# Design review: a minibinder against an Actinomycetes ferredoxin

The surface covered by the binder lay mostly on loops of the target, a ferredoxin from Actinomycetes, and took in a few helical residues as well. It combined a nonpolar patch of proline, valine, isoleucine and cysteine with several acidic side chains and stretches of accessible backbone. All structures were predicted, and every change in binding was computed from them rather than measured.

Target sequence: MPYVIAGPCIDVMDKSCIEECPVDCIYEGERKLYINAKECIDCGACEPVCPVEAISQDRRVAEEEEGHVDDNRHFFTETLPGRDEPLGTPGGAHKTGPIGVDTPFVSGL

Starting binder, 75 residues: SLLEEVDRMERIVEEEMRRNLRELRRMRRRLDRMGNFPGREEMKWKIKESFKPIFMFLKEIRDNLEEIREALERQ

Here is the predicted structure of the unmutated complex.
């Protein structure tokens, strides 16, 4: 059960979760952070350090935040604005640096 | 049974993940207790990078065990 970053992260982007992720699977958009579900090891280390409580397991996401479950996946599987192909599984956020753009879903919130 | 063996292996993998996460946290916190110094953040990153292959290997084993479980349950 991978973890998901939901709406409370938007326009906060505290980034404590990035420090705690042992596999470096948390990527930086423009307004929100995103977890790569395929790279995530389900350790939960990121959840308690988020000051806005934006992170939870995907099946435990609040009903009003359910859209973020698919959208965290779409960040990696769909071509983001200004790019030529999906990010996929880059193998670490350190390798990519900040992505600097959000999904259309997040941009419209 | 074979499903019981899969269950046992999954528990071992989860225990290894938790043990390695605790050790990683311990080593990074040790650096924090030394106070601020040049290179501390680079050292904390290098410690995390040294553990990453272990976590990725354990994840691969867990994923393979899940595939085996699904195949056994189809029997």
């Amino acid at each position: 059960m991978p973890y998901v970053i939901a709406g409370p992260c938007i326009d906060v982007m505290d980034k404590s979760c990035i420090e705690e992720c042992p596999v470096d699977c948390i990527y930086e958009g423009e307004r929100k952070l995103y977890i790569n579900a395929k790279e995530c090891i389900d350790c939960g280390a990121c959840e308690p350090v988020c000051p806005v409580e934006a992170i939870s397991q995907d099946r435990r996401v609040a009903e009003e935040e359910e859209g973020h479950v698919d959208d965290n996946r779409h960040f990696f599987t769909e071509t983001l604005p200004g790019r030529d192909e999906p990010l996929g599984t880059p193998g670490g956020a350190h390798k990519t640096g900040p992505i600097g753009v959000d999904t259309p879903f997040v941009s419209g919130l | 049974s074979l499903l019981e063996e899969v269950d046992r292996m999954e528990r071992i993998v989860e225990e290894e993940m938790r043990r390695n996460l605790r050790e990683l946290r311990r080593m990074r916190r040790r650096l924090d207790r030394m106070g601020n110094f040049p290179g501390r953040e680079e050292m904390k990153w290098k410690i995390k990078e040294s553990f990453k292959p272990i976590f990725m290997f354990l994840k691969e084993i867990r994923d393979n065990l899940e595939e085996i479980r699904e195949a056994l349950e189809r029997q």

The starting binder met this surface with two helices. From the first, Leu21 and Leu24 rested against target Pro22, while Arg28 paired with target Glu19. From the second, Trp45 lay against target Asp24 and His94, and Phe55 and Met56 covered target Val23. Lys48, Lys52, Lys59 and Arg62, along the same helix, made hydrogen bonds to the target's backbone.

Each design made one substitution in the incumbent, the best binder up to that point, and was compared with it.

## 1. Phe55 to Leu

Predicted affinity rose with Phe55 to Leu, in the second helix. The phenylalanine had sat against target Pro22, Val23 and Ile41, and the leucine kept the same partners. Elsewhere, binder Met17 and Leu21 reached target Ile41, and binder Lys52 gained a hydrogen bond to the backbone of target Val23. A smaller hydrophobic side chain may have let the helices settle more closely around the patch. This design became the incumbent.

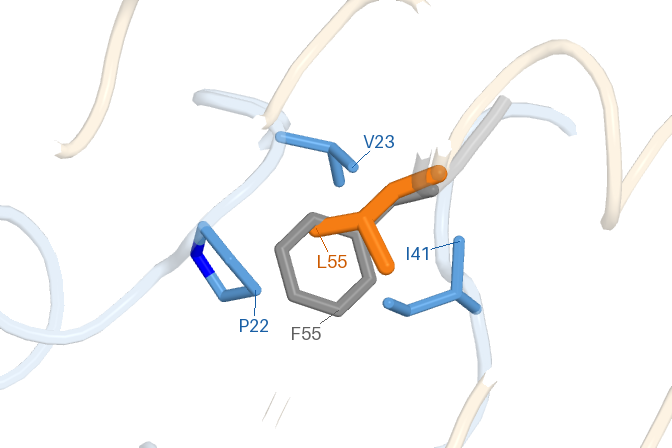
Phe55 to Leu beside target Pro22, Val23 and Ile41, with the old side chain in gray, the new one in orange and target residues in blue. Here and below, any dashes link polar atoms that lie close in one sampled model; the text counts only contacts that most of the models share.

## 2. Pro38 to Glu

Pro38 to Glu, in the binder's connecting loop, was predicted to be tolerated, leaving binding about the same. Neither residue made lasting contact with the target. A salt bridge appeared between binder Lys44 and target Glu19 but brought no clear advantage, and the incumbent was retained.

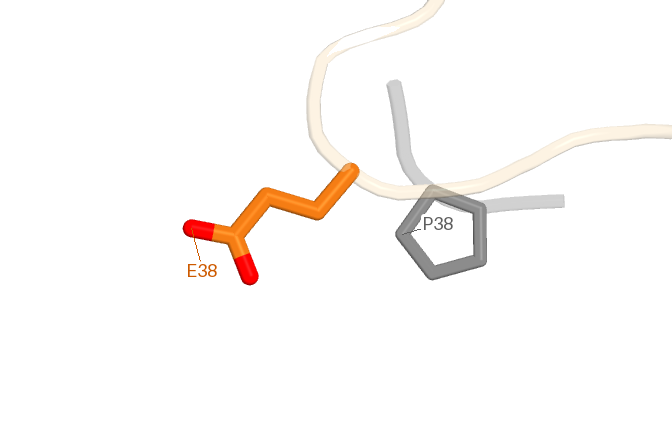
Pro38 to Glu, with no target residue near enough to be drawn.

## 3. Arg62 to Glu

The design carrying Arg62 to Glu, in the second helix, was expected to be a weaker binder. Arginine had formed a salt bridge with target Asp42 and a hydrogen bond to the backbone of target Ile41. Glutamate found no steady partner, and binder Lys59 also lost contact with target Glu39. A carboxylate was presumably ill suited to a site that favored a positively charged hydrogen-bond donor. Arg62 stayed.

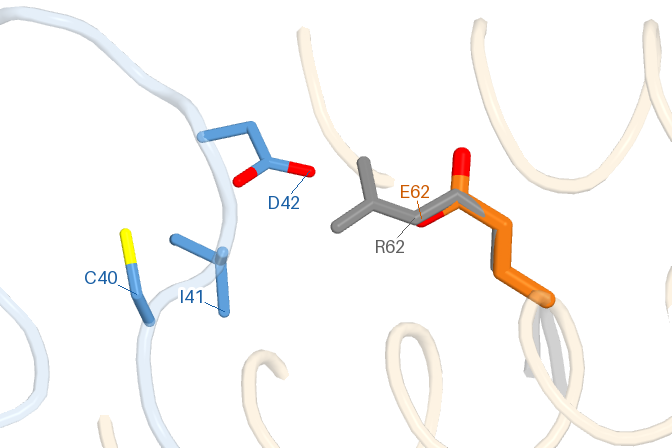
Arg62 to Glu, shown with target Cys40, Ile41 and Asp42.

## 4. Glu15 to Arg

Glu15 to Arg, in the first helix, left predicted affinity essentially unchanged. Neither side chain engaged the target consistently, and the loss of contact between binder Met17 and target Ile41 had no evident cost. Positive charge without a partner seemed to offer little, even against an acidic target. The substitution was not carried forward.

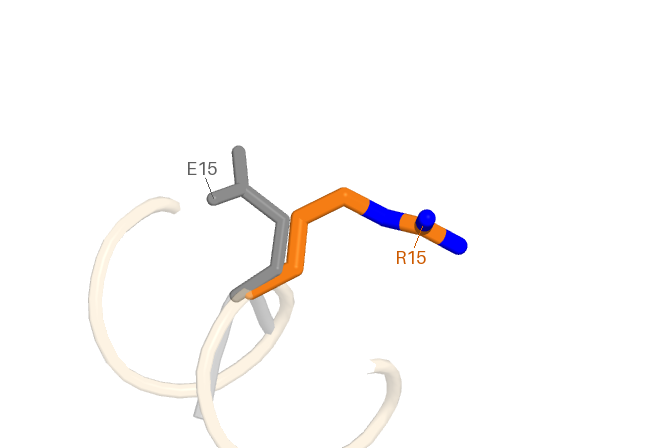
Glu15 to Arg, with no target residue within drawing distance.

## 5. Arg25 to Phe

Arg25 to Phe, in the first helix, was predicted to be advantageous. The arginine had had no stable partner on the target, whereas the phenyl ring lay against target Ala45, probably extending the buried nonpolar surface. An unfavorable approach between binder Glu49 and target Asp24 also disappeared and may have contributed. The new incumbent carried Phe25 together with Leu55.

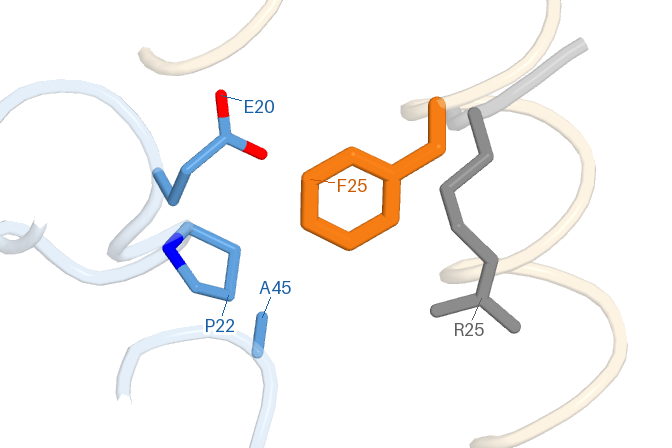
Arg25 to Phe, shown with target Glu20, Pro22 and Ala45.

## 6. Leu21 to Met

Predicted affinity fell sharply with Leu21 to Met, in the first helix. Leucine had touched target Pro22, Ile41 and Cys43. Methionine kept Pro22 and Cys43 but lost Ile41, and binder Phe25 came away from target Ala45. Both side chains are hydrophobic, so the difference probably lay in shape: branched leucine may have filled this spot better than the flexible, unbranched methionine. Leu21 was kept.

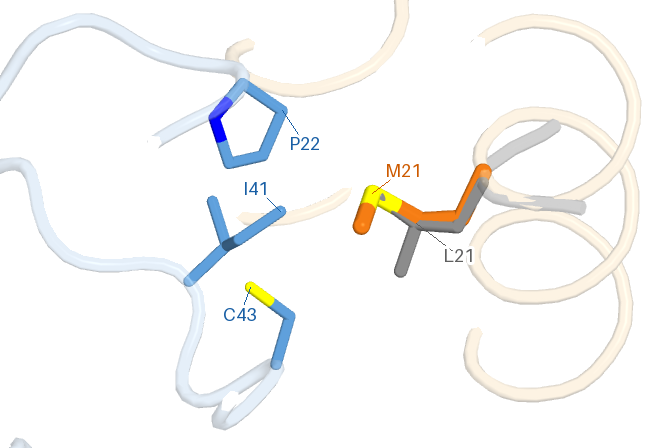
Leu21 to Met beside target Pro22, Ile41 and Cys43.

## 7. Trp45 to His

Trp45 to His, in the second helix, gave a much poorer predicted binder. The indole had spanned target Asp24 and His94, while the smaller imidazole reached only His94. Binder Leu21 also lost target Cys43, and binder Lys52 lost its hydrogen bond to the backbone of target Val23. These wider losses suggested that the broad ring helped to seat the binder. The incumbent stood.

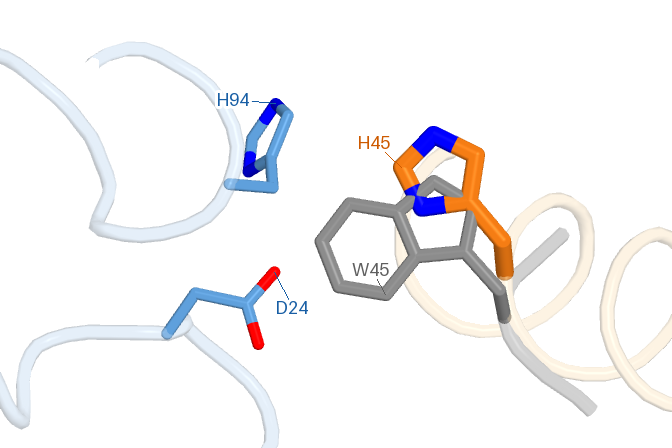
Trp45 to His, shown with target Asp24 and His94.

## 8. Lys48 to Arg

Lys48 to Arg, in the second helix, was predicted to be severely damaging. Lysine had donated hydrogen bonds to the backbone of target Ile18 and Cys21. Arginine preserved them, touched target Pro22 and added a salt bridge to target Asp24, so the contacts did not explain the result. Possibly lysine's compact ammonium group fitted among the backbone carbonyls better than a wide, flat guanidinium. Lys48 remained.

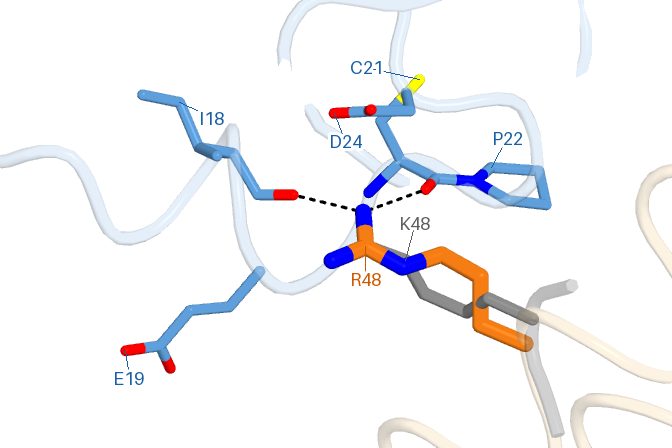
Lys48 to Arg among target Ile18, Glu19, Cys21, Pro22 and Asp24.

## 9. Trp45 to Leu

With Trp45 to Leu, the design was expected to be a far weaker binder. Leucine gave up the tryptophan's contacts with target Asp24 and His94 and established no lasting replacement. Hydrophobicity alone appeared insufficient here; like histidine, leucine lacked the reach and broad face of the indole. The incumbent was unchanged.

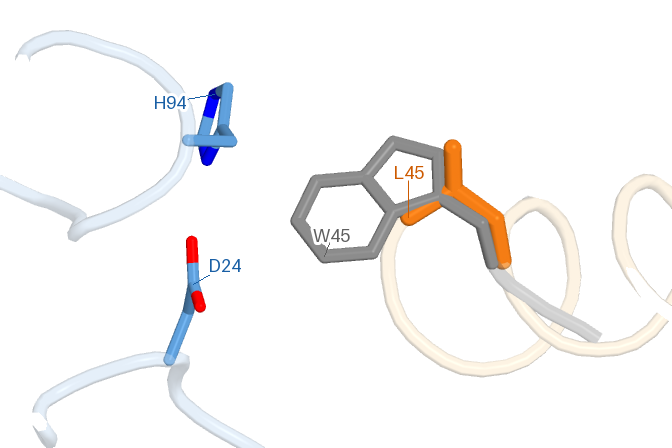
Trp45 to Leu, shown with target Asp24 and His94.

## 10. Lys59 to Tyr

Lys59 to Tyr, in the second helix, caused a large fall in predicted affinity. In the incumbent, the lysine ran along target Glu39, Cys40 and Ile41 and hydrogen-bonded to the backbone of Cys40. Tyrosine retained only Ile41 and made a new hydrogen bond to target Asp42. Meanwhile, binder Arg62 lost its salt bridge to that aspartate and its bond to the backbone of target Ile41. The ring may therefore have displaced a useful neighbor as well as forfeiting the lysine's own interactions. Lys59 was retained.

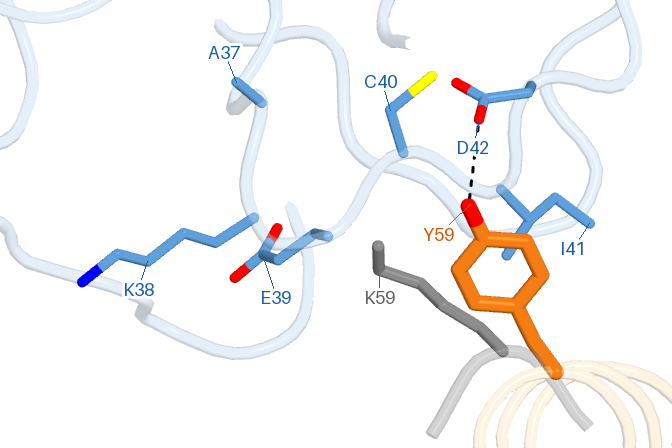
Lys59 to Tyr beside the target segment from Ala37 to Asp42.

## 11. Lys48 to Thr

The Lys48 to Thr design was a poorer predicted binder. Threonine touched target Pro22 but did not reproduce the hydrogen bonds to the backbone of target Ile18 and Cys21, probably because it was too short. Together with the arginine result, this suggested that the site favored both the length of lysine and its small charged tip. The substitution was dropped.

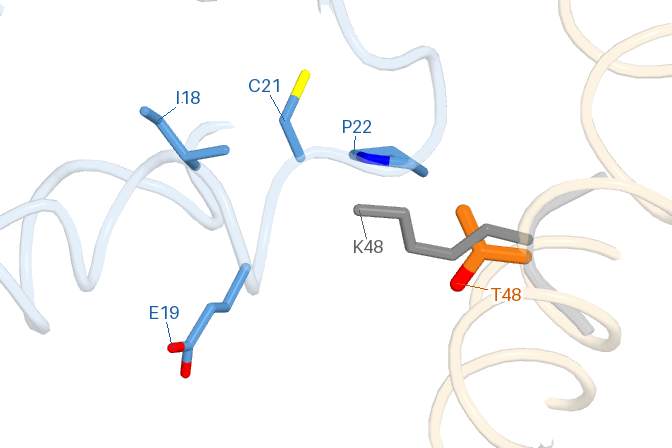
Lys48 to Thr, shown with target Ile18, Glu19, Cys21 and Pro22.

## 12. Leu24 to Val

Leu24 to Val, in the first helix, was predicted to be damaging. Both residues only grazed target Pro22, and binder Phe25 and Lys48 actually gained contact with that proline, so the contacts offered no clear cause. Valine's lower tendency to form helices was one possible reason. Leu24 stayed in place.

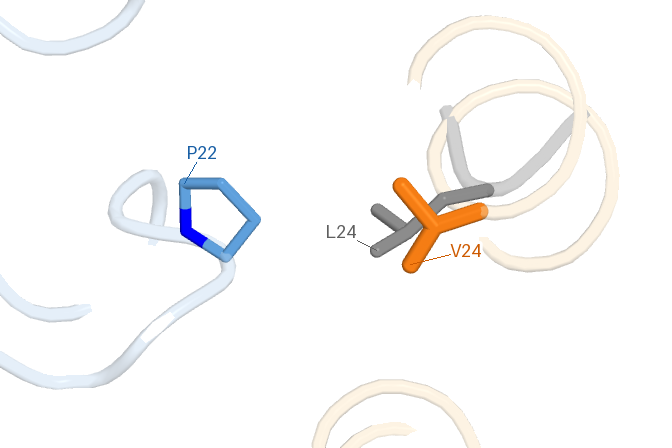
Leu24 to Val near target Pro22.

## 13. Phe25 to Leu

Predicted affinity fell steeply with Phe25 to Leu. The ring's contact with target Ala45 vanished, leucine found no regular partner, and binder Leu21 lost target Cys43. Since neither arginine nor leucine had engaged the target from this position, a rigid aromatic ring seemed better able to span the gap. The incumbent kept Phe25.

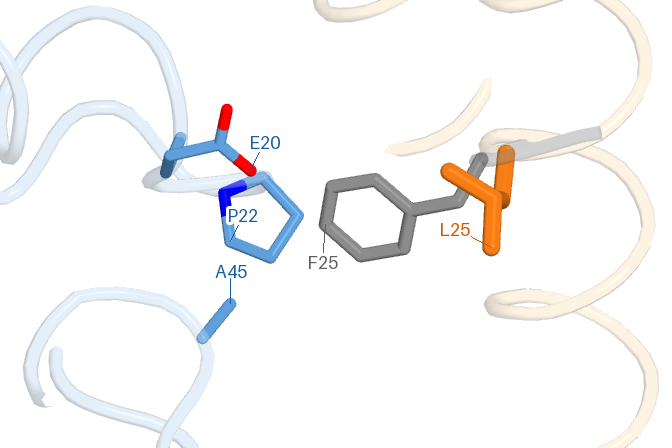
Phe25 to Leu, shown with target Glu20, Pro22 and Ala45.

## 14. Trp45 to Arg

Trp45 to Arg was predicted to be highly damaging. Although arginine could in principle have paired with target Asp24, it held on to neither that residue nor target His94. Further along the helix, binder Lys52 and Lys59 lost their hydrogen bonds to the backbone of target Val23 and Cys40, respectively, and binder Leu55 parted from Val23. As with histidine and leucine, the likely deficit was the missing indole surface. Trp45 was retained.

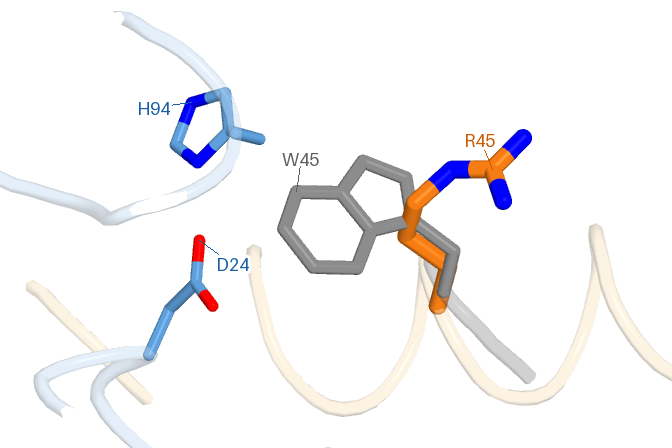
Trp45 to Arg, shown with target Asp24 and His94.

## 15. Arg28 to Phe

The design with Arg28 to Phe, in the first helix, was expected to be a stronger binder. Arginine had made a salt bridge and a backbone hydrogen bond with target Glu19, whereas phenylalanine leaned against target Glu20. Binder Arg40 picked up a salt bridge to Glu19, and binder Phe25 gained contact with target Pro22.

There were apparent costs, as binder Asp32 came near the like-charged target Glu20 and binder Leu21 lost target Cys43. The added packing plausibly outweighed them, with another arginine compensating for the lost charge pair. This design became the incumbent.

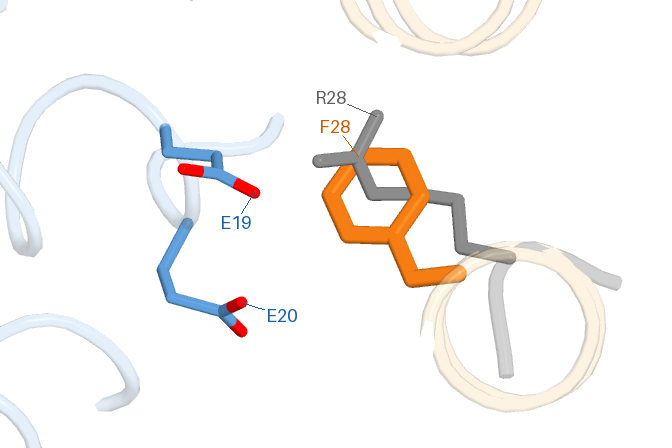
Arg28 to Phe beside target Glu19 and Glu20.

## 16. Lys44 to Glu

Lys44 to Glu, in the second helix, produced a much poorer predicted binder. In the incumbent, the lysine lay against target Glu19 and formed salt bridges with it and target Glu20. The variant could not be placed reliably on the target, so its contacts were unknown. Repulsion between the new carboxylate and those glutamates was a reasonable inference. The substitution was not adopted.

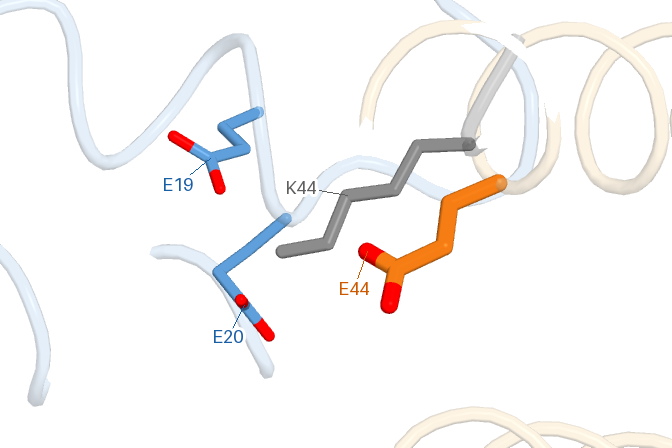
Lys44 to Glu, with the variant laid onto the earlier design's pose beside target Glu19 and Glu20.

## The final design

The best design overall was design 15, which combined Phe55 to Leu, Arg25 to Phe and Arg28 to Phe. It was a far better predicted binder than the starting sequence, and its interface was modelled with confidence.

Final binder: SLLEEVDRMERIVEEEMRRNLRELFRMFRRLDRMGNFPGREEMKWKIKESFKPILMFLKEIRDNLEEIREALERQ

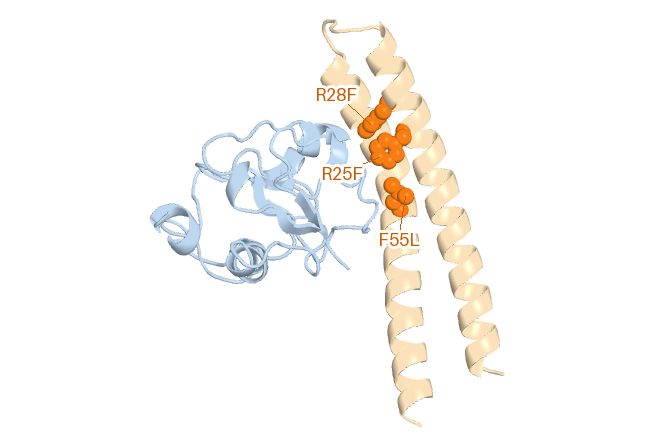
The whole final complex, with the target in pale blue, the binder in pale orange and the side chains that differ from the start as orange spheres.

## What the target wanted from a binder

The predictions favored closely fitted aliphatic side chains over target Pro22, Val23 and Ile41. Leucine was preferred to methionine at binder position 21, to valine at 24 and to phenylalanine at 55. Around this center they favored aromatic rings: in the final design, binder Phe25 met target Pro22 and Ala45, Phe28 met target Glu20, and Trp45 lay against and hydrogen-bonded to target His94.

On the binder's second helix, they favored positive side chains with specific partners. Lys44 paired with target Glu19 and Glu20, Lys48 bonded to the backbone of target Ile18, Glu19 and Cys21, Lys59 ran along target Glu39 through Ile41, and Arg62 paired with target Asp42.

The predictions argued against glutamate at binder positions 44 and 62, tyrosine at 59, and giving up the large rings at 25 and 45. Even the conservative Leu21 to Met and Lys48 to Arg carried heavy predicted costs, while charge changes away from the contact surface, at positions 15 and 38, made little difference.